Shaping a helical minibinder against a LexA family protein

The target is a LexA family protein from Neokomagataea, possibly a single domain of it: MTSYKGDRTTGFASPAAEACEGPVDLIAVLDLTRPQRYPMRVTGQSLESRGVRDGDIVIVDTALPLQAGRLVIACLNETLTLATVTRDQKGWWLQAATPGVPPRQLSSQEEIMLWGIVDGLVRLDP

The starting binder is a 70-residue miniprotein: NEADDLIDALQELLNLRVKVFKLLRAGKKEEAKKVLKEFFEDLKKQYRGYSDEIKKIINDYYEEIKEMIQ

Here is the predicted structure of the unmutated complex.
């Protein structure tokens, strides 16, 4: 149980602190009445350094503007995967969590903007 | 429960959104329409017995994807 006083999920600011201690309305907490927001179940351990654990539900928002440092959903080798986006003087870059995949420079037609930016997290089983 | 099933349905709709986008980028607009329609018809059958709230949410996501095709 990660019930604590301060830090909330990014997409569900301070009122969400009680989601782990009382009845959980996943539709409201995840804001699933906005059809640009998609839940995804996380499996695996590769993103623990980003605070994302196996079993988490992340919220992917297909309408948010790209922002450096954000976790995003990208299609890599026909598979949707979580990746980090960064920015430098040459442009935007995508770094997948998958070992051995080199960073890729994005273009204006890069698929990442249509797939979405992670904007929230719900953890049901601490 | 219905919320867990909704999460699963919405994950499938995200995969469908990606497929529709790829078909549109390939110039295959009629195929995109067919794939979307067939998927949603199957989804409606699967969720026929669920609450009106769940069915409305699924329909709203479908309509948003459908607008991509225009």
């Amino acid at each position: 149980m990660t019930s604590y006083k301060g830090d909330r999920t990014t997409g569900f600011a301070s009122p969400a602190a009680e989601a782990c201690e009382g009845p959980v309305d996943l539709i409201a907490v995840l804001d699933l009445t906005r059809p640009q927001r998609y839940p995804m179940r996380v499996t695996g351990q590769s993103l623990e350094s980003r605070g994302v654990r196996d079993g988490d539900i992340v919220i992917v928002d297909t309408a948010l503007p790209l922002q450096a440092g954000r976790l995003v959903i990208a299609c890599l080798n026909e598979t949707l995967t979580l990746a980090t986006v960064t920015r430098d003087q040459k442009g935007w870059w995508l770094q997948a969590a998958t070992p051995g995949v080199p960073p890729r420079q994005l273009s204006s037609q890069e698929e990442i903007m249509l797939w979405g930016i992670v904007d929230g997290l719900v953890r049901l089983d601490p | 429960n219905e919320a867990d099933d909704l999460i699963d349905a919405l994950q499938e709709l995200l995969n469908l959104r990606v497929k529709v986008f790829k078909l549109l980028r390939a110039g295959k607009k009629e195929e995109a329409k067919k794939v979307l329609k067939e998927f949603f018809e199957d989804l409606k059958k699967q969720y026929r017995g669920y609450s009106d709230e769940i069915k409305k949410i699924i329909n709203d996501y479908y309509e948003e994807i459908k607008e991509m095709i225009q």

The site runs from a short target helix carrying Leu26, Ile27 and Leu30, through a loop containing Pro35, to a strand spanning Arg37 to Arg41 and the strand residues Leu80 and Trp115. The binder lays its first helix across this surface and brings its third helix against the loop. All structures here are models, and every binding outcome is predicted from them rather than measured. Each design modifies the incumbent, the best binder so far, which at first is the starting sequence.

By prediction, D8W+R17Q+D60W makes binding weaker. Binder Asp8 forms a salt bridge with target Arg41, whereas tryptophan there finds no steady partner. Binder Gln17 hydrogen-bonds to target Tyr38 and Trp115, and binder Trp60 lies against the target loop. These additions may not repay the lost charge pair.

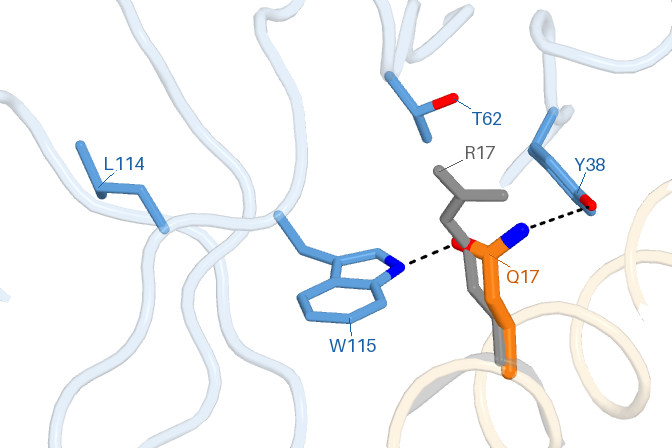
R17Q beside target Tyr38, Thr62 and Trp115, with the old side chain gray, the new one orange and the target's residues blue. Dashes in these pictures mark polar contacts in a single prediction; the discussion ignores those that don't recur across predictions.

Introducing I7Q+I54K greatly decreases predicted affinity, and the complex cannot be modeled with confidence. In the incumbent, binder Ile7 nestles against target Leu30, Pro39 and Arg41, while binder Ile54 only grazes target Ile27. A polar amide probably suits the largely greasy seat at position 7 poorly, though the lysine could also disturb the binder's fold.

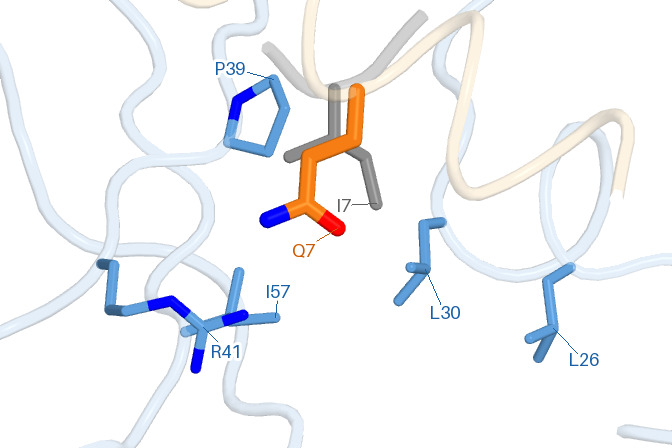
I7Q with target Leu30, Pro39 and Arg41.

Set L14E+E53Y against the incumbent, and the variant is expected to bind far more weakly, with no reliable placement on the target. Binder Leu14 ordinarily rests on target Tyr38, Met40 and Leu80. Burying a carboxylate among these would be costly, which seems a likelier cause than the tyrosine at binder position 53, beside target Ile27.

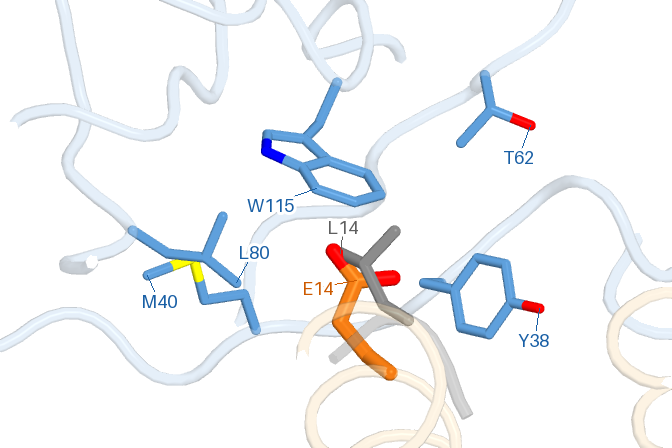
L14E with target Tyr38, Met40 and Leu80.

The L6F+I7V design, built from the incumbent, is predicted to be the weaker binder. Binder Phe6 keeps leucine's contact with target Ile27 and reaches Pro23. The shorter Val7 holds target Pro39 and Arg41 but exchanges Leu30 for Ile57, and binder Ala3 leaves target Leu26. A looser fit against the short target helix may be the cost.

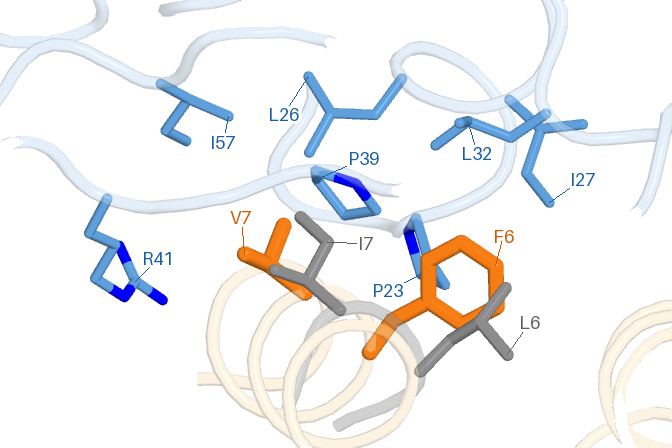
L6F and I7V with target Pro23, Ile27, Pro39 and Arg41.

The computed outcome of D4P+R17M+I54N is a loss of binding. Binder Pro4 retains the backbone hydrogen bond to target Arg41 but cannot make aspartate's salt bridge. Binder Met17 stays on target Tyr38 and trades Thr62 for Trp115, while Asn54 remains peripheral. The missing charges or proline's constraint on the helix could each matter.

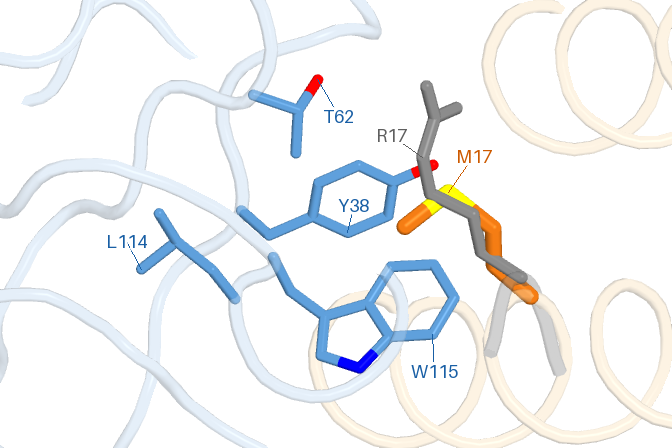
R17M with target Tyr38, Thr62 and Trp115.

With R25Y+Y61I, the incumbent is expected to remain much the better binder, and the variant has no trustworthy bound model. Binder Tyr61 covers the target loop and hydrogen-bonds to the backbone of Leu32, Arg34 and Arg37, which an isoleucine side chain cannot do. Binder Arg25 also gives up its salt bridge to target Glu111, so the causes are entangled.

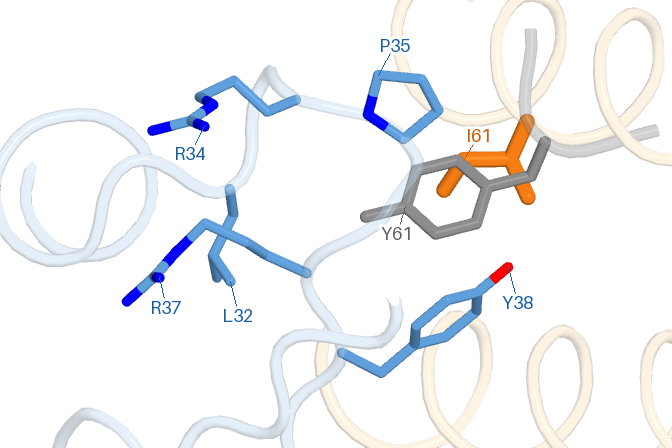
Y61I with target Leu32, Arg34, Pro35 and Arg37.

By prediction, A3F+D4E makes binding stronger. Where binder Ala3 touches only target Leu26, phenylalanine spreads over Leu26, Ile27 and Leu30, plausibly burying more of this hydrophobic patch. Binder Glu4 keeps the backbone hydrogen bond to target Arg41 and meets Leu124, though the salt bridge is absent. The pair is carried forward as the new incumbent.

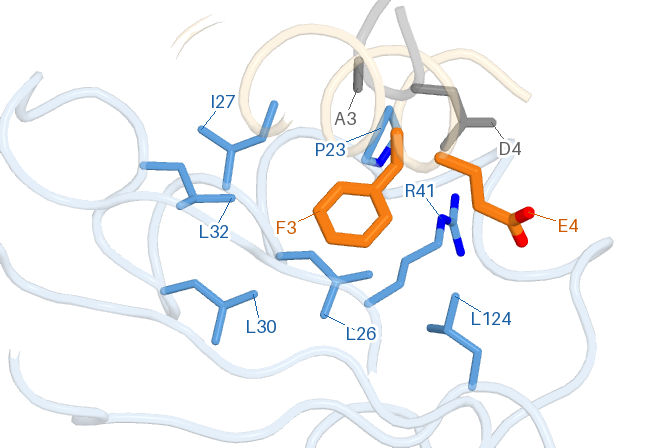
A3F and D4E with target Leu26, Ile27, Leu30, Arg41 and Leu124.

Introducing L10I+E53D sharply decreases predicted affinity. Binder Ile10 still meets target Pro39 and adds Tyr38, while Asp53 loses only a glancing touch on target Ile27. The contacts do not explain so large a drop, although both replacements favor helices less than the residues they displace.

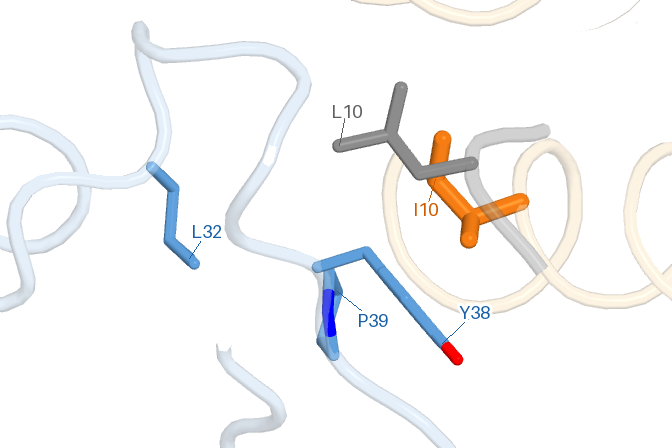
L10I with target Leu32, Tyr38 and Pro39.

Set L14M+F21L against the incumbent, and the two are expected to bind about equally. Binder Met14 keeps target Tyr38 and exchanges Leu80 for Met40, Thr62 and Trp115. Binder Leu21 retains target Trp115 but loses phenylalanine's contact with Met113. The changes may offset each other, or both may be harmless, and neither is kept.

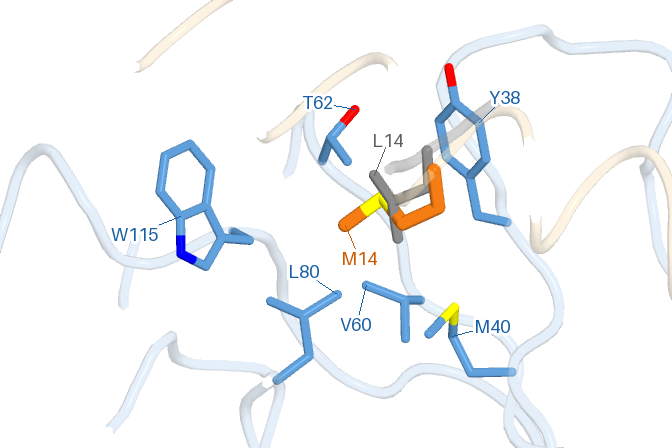
L14M with target Tyr38, Met40, Thr62 and Trp115.

The L14F+Y61H design, built from the incumbent, is predicted to be the stronger binder. Binder Phe14 extends beyond target Tyr38 and Leu80 to Met40, Ile73 and Trp115, apparently filling the hydrophobic pocket more fully. Binder His61 releases target Leu32 but preserves hydrogen bonds to the backbone of Arg34 and Arg37. Either could supply the gain, and both enter the incumbent.

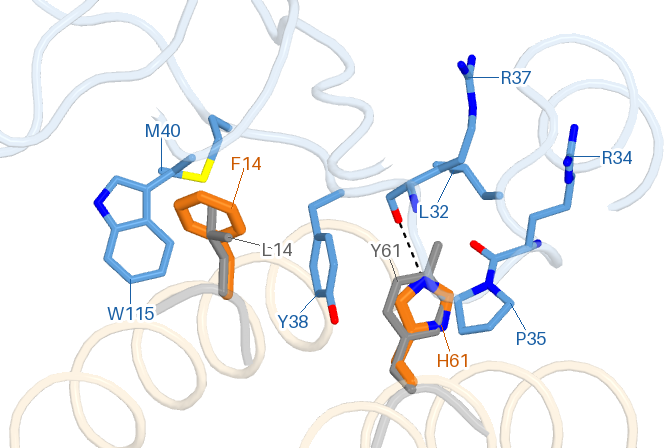
L14F and Y61H with target Arg34, Arg37, Tyr38, Met40 and Trp115.

The computed outcome of F3V+H61D is a large loss of binding. Binder Val3 keeps target Leu26 but shifts from Ile27 to Pro23. Binder Asp61 engages only target Tyr38, abandoning Pro35 and the backbone bonds. A carboxylate cannot donate hydrogen bonds to backbone carbonyls as histidine can, so this design probably weakens both the loop anchor and the hydrophobic cover.

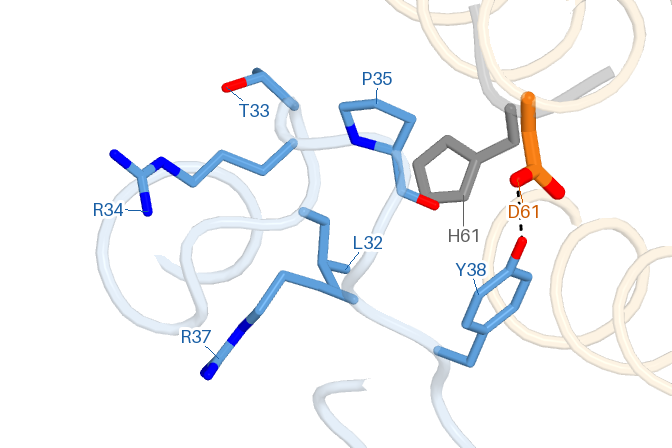
H61D with target Arg34, Pro35, Arg37 and Tyr38.

With F14L+R17K, the incumbent is expected to be roughly matched, and it stays. Binder Leu14 retreats to target Tyr38 and Leu80, while Lys17 rests on Tyr38 and hydrogen-bonds to target Thr62. Either lysine compensates for the smaller side chain, or the ring at position 14 matters less than its broad contacts suggest.

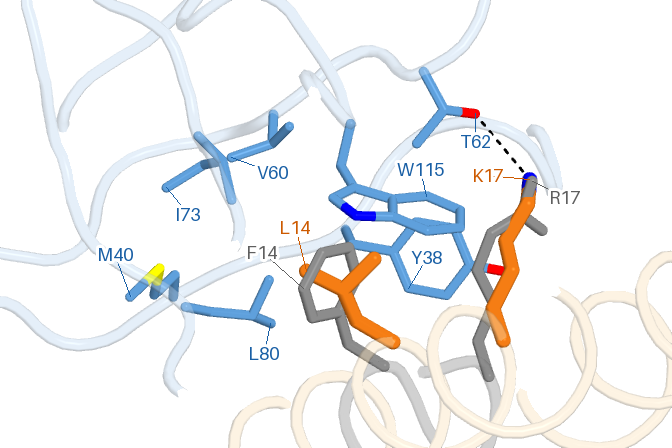
F14L and R17K with target Tyr38, Thr62, Ile73 and Leu80.

By prediction, R25M+I57L+E64D leaves binding much the same. Binder Met25 loses arginine's contact with target Met113. Binder Leu57 still meets target Ile27 and Thr33, and binder Asp64 still meets Pro35. The conservative exchanges preserve their contacts, and position 25 appears to contribute little here.

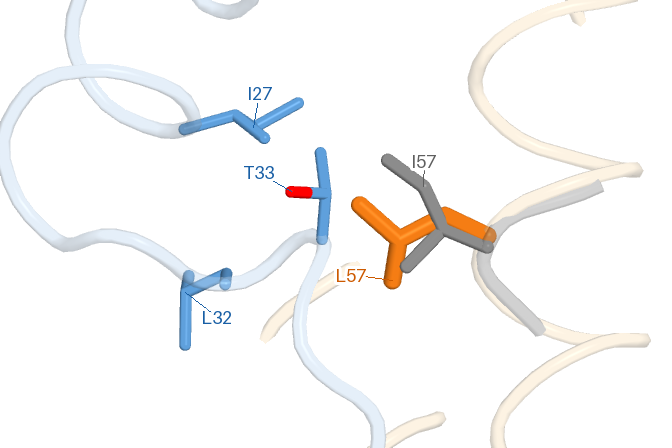
I57L with target Ile27, Leu32 and Thr33.

Introducing E4M+E64R leaves predicted affinity essentially unchanged. Binder Met4 lies against target Leu124 as glutamate does, and binder Arg64 remains on target Pro35 despite the reversed charge. Both contacts probably rely on the side chain's carbon stem more than its tip.

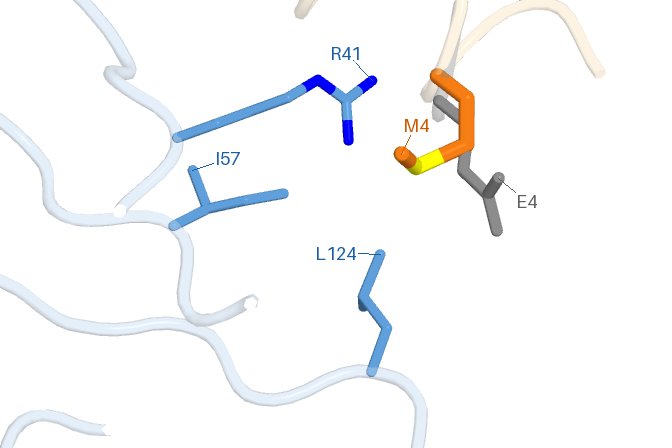
E4M with target Arg41, Ile57 and Leu124.

Set L13I+E64L against the incumbent, and the two are expected to bind alike. Binder Ile13 sits closer against target Tyr38 than leucine does, and Leu64 keeps target Pro35, while binder Leu10 loses target Leu32. Acidic, basic and nonpolar residues all seem acceptable at position 64.

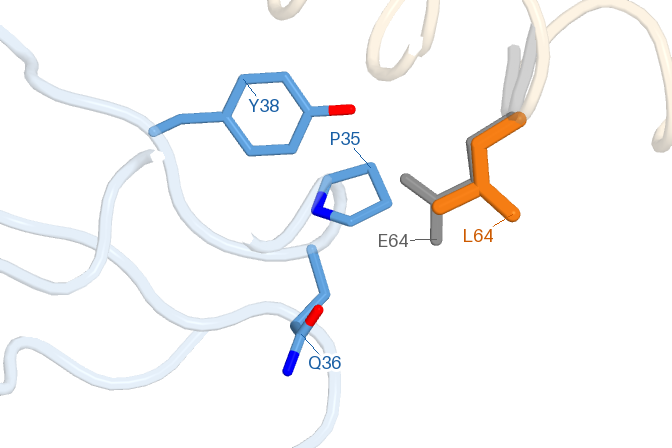
E64L with target Pro35, Gln36 and Tyr38.

The I7V+R17K+F21H design, built from the incumbent, is predicted to be the stronger binder. Binder Val7 preserves contact with target Pro39, Arg41 and Ile57, and His21 with target Met113 and Trp115. Binder Lys17 adds target Trp115 to Tyr38 and Thr62, and Glu4 now forms a salt bridge with target Arg41. These additions may help, but no substitution can be credited alone. All three are carried forward. Val7 also appeared in a weaker design, so its partners evidently matter.

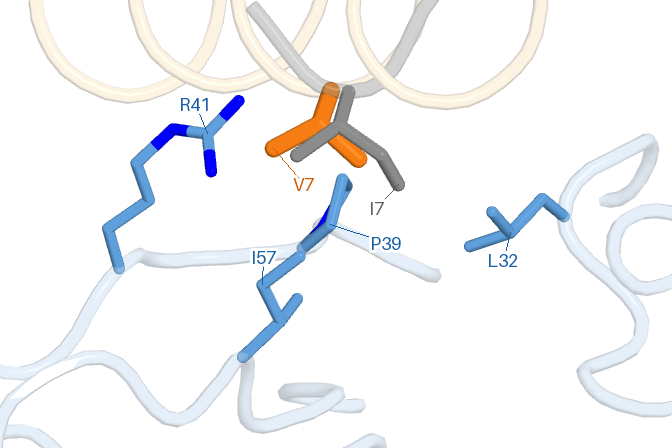
I7V with target Pro39, Arg41 and Ile57.

The computed outcome of F3M+V18L is a loss of binding. Binder Met3 keeps target Leu26 and swaps Leu30 for Ile27, while Leu18 meets target Leu80 and Trp115 just as valine does. Binder Glu4 loses its salt bridge, and Lys17 leaves target Trp115. Removing the ring or adding bulk at position 18 may slightly reseat the helix.

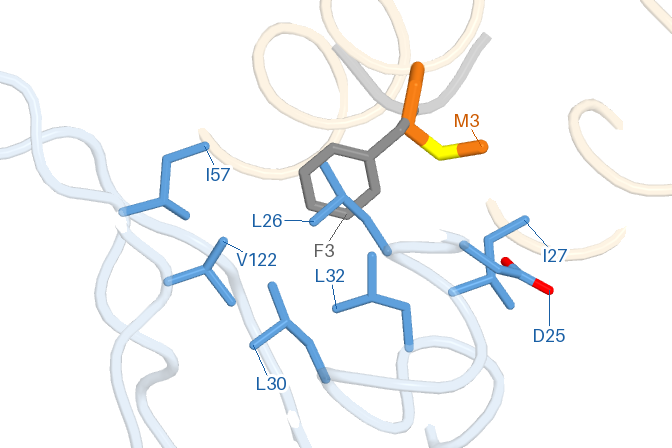
F3M with target Leu26, Ile27 and Leu30.

With F14M+I65V, the incumbent is expected to be about matched, and it stays. Binder Met14 keeps target Tyr38, Met40 and Trp115, exchanging Ile73 and Leu80 for Thr62. Binder position 65 only brushes target Tyr38 either way. The pocket seems to accept a flexible hydrophobic chain as well as a ring.

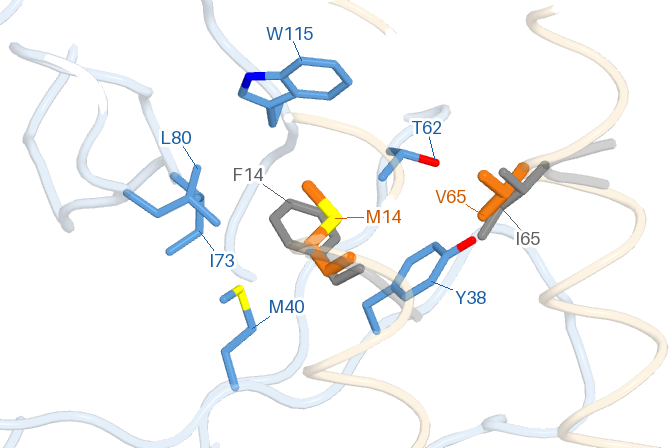
F14M and I65V with target Tyr38, Met40, Ile73 and Trp115.

By prediction, L10F+H21Y makes binding weaker. Binder Phe10 still meets target Pro39, and Tyr21 still meets target Met113 and Trp115, so the extra bulk gains no new partner. Nearby, binder Leu6 leaves target Ile27 and Val7 leaves target Arg41, suggesting that the larger side chains nudge the helix out of place.

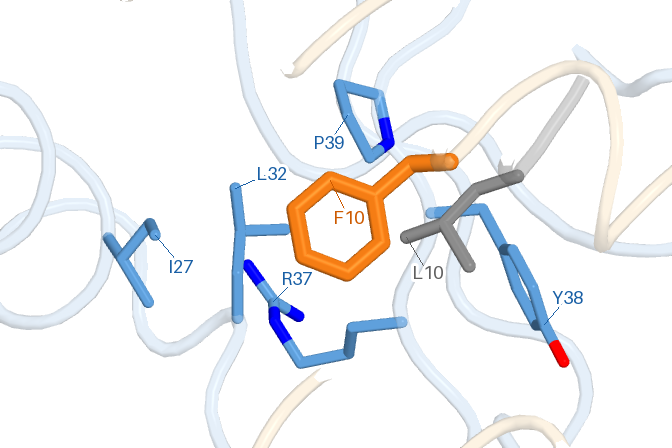
L10F with target Leu32, Tyr38 and Pro39.

The best design overall is the incumbent produced by I7V+R17K+F21H. It carries A3F+D4E+I7V+L14F+R17K+F21H+Y61H relative to the start, has a confidently modeled interface, and is predicted to bind far better than the starting binder: NEFEDLVDALQELFNLKVKVHKLLRAGKKEEAKKVLKEFFEDLKKQYRGYSDEIKKIINDHYEEIKEMIQ

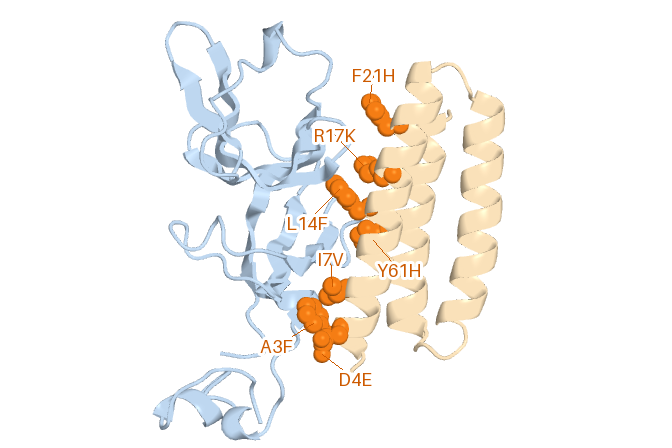
The final complex, with the target pale blue, the binder pale orange and the side chains that differ from the start as orange spheres.

What the predictions favor, drawing on substitutions always made in combination, is a hydrophobic stripe along the binder's first helix. They favor phenylalanine at position 3 over target Leu26 and Leu30, valine or isoleucine at 7 and leucine at 10 against target Pro39, and phenylalanine, methionine or leucine at 14 in the pocket beside target Tyr38. Binder Val18 and a ring such as His21 continue the stripe over target Trp115.

The favored polar contacts are acidic binder residues facing target Arg41, especially Asp8, lysine or arginine at 17 across target Tyr38, and histidine or tyrosine at 61, whose rings can both pack on the target loop and hydrogen-bond to its backbone. Binder position 64 is permissive. The predictions argue against polar or charged groups at 7 and 14, smaller or more flexible replacements for Phe3, reshaping Leu10, and any residue at 61 that gives up the backbone hydrogen bonds.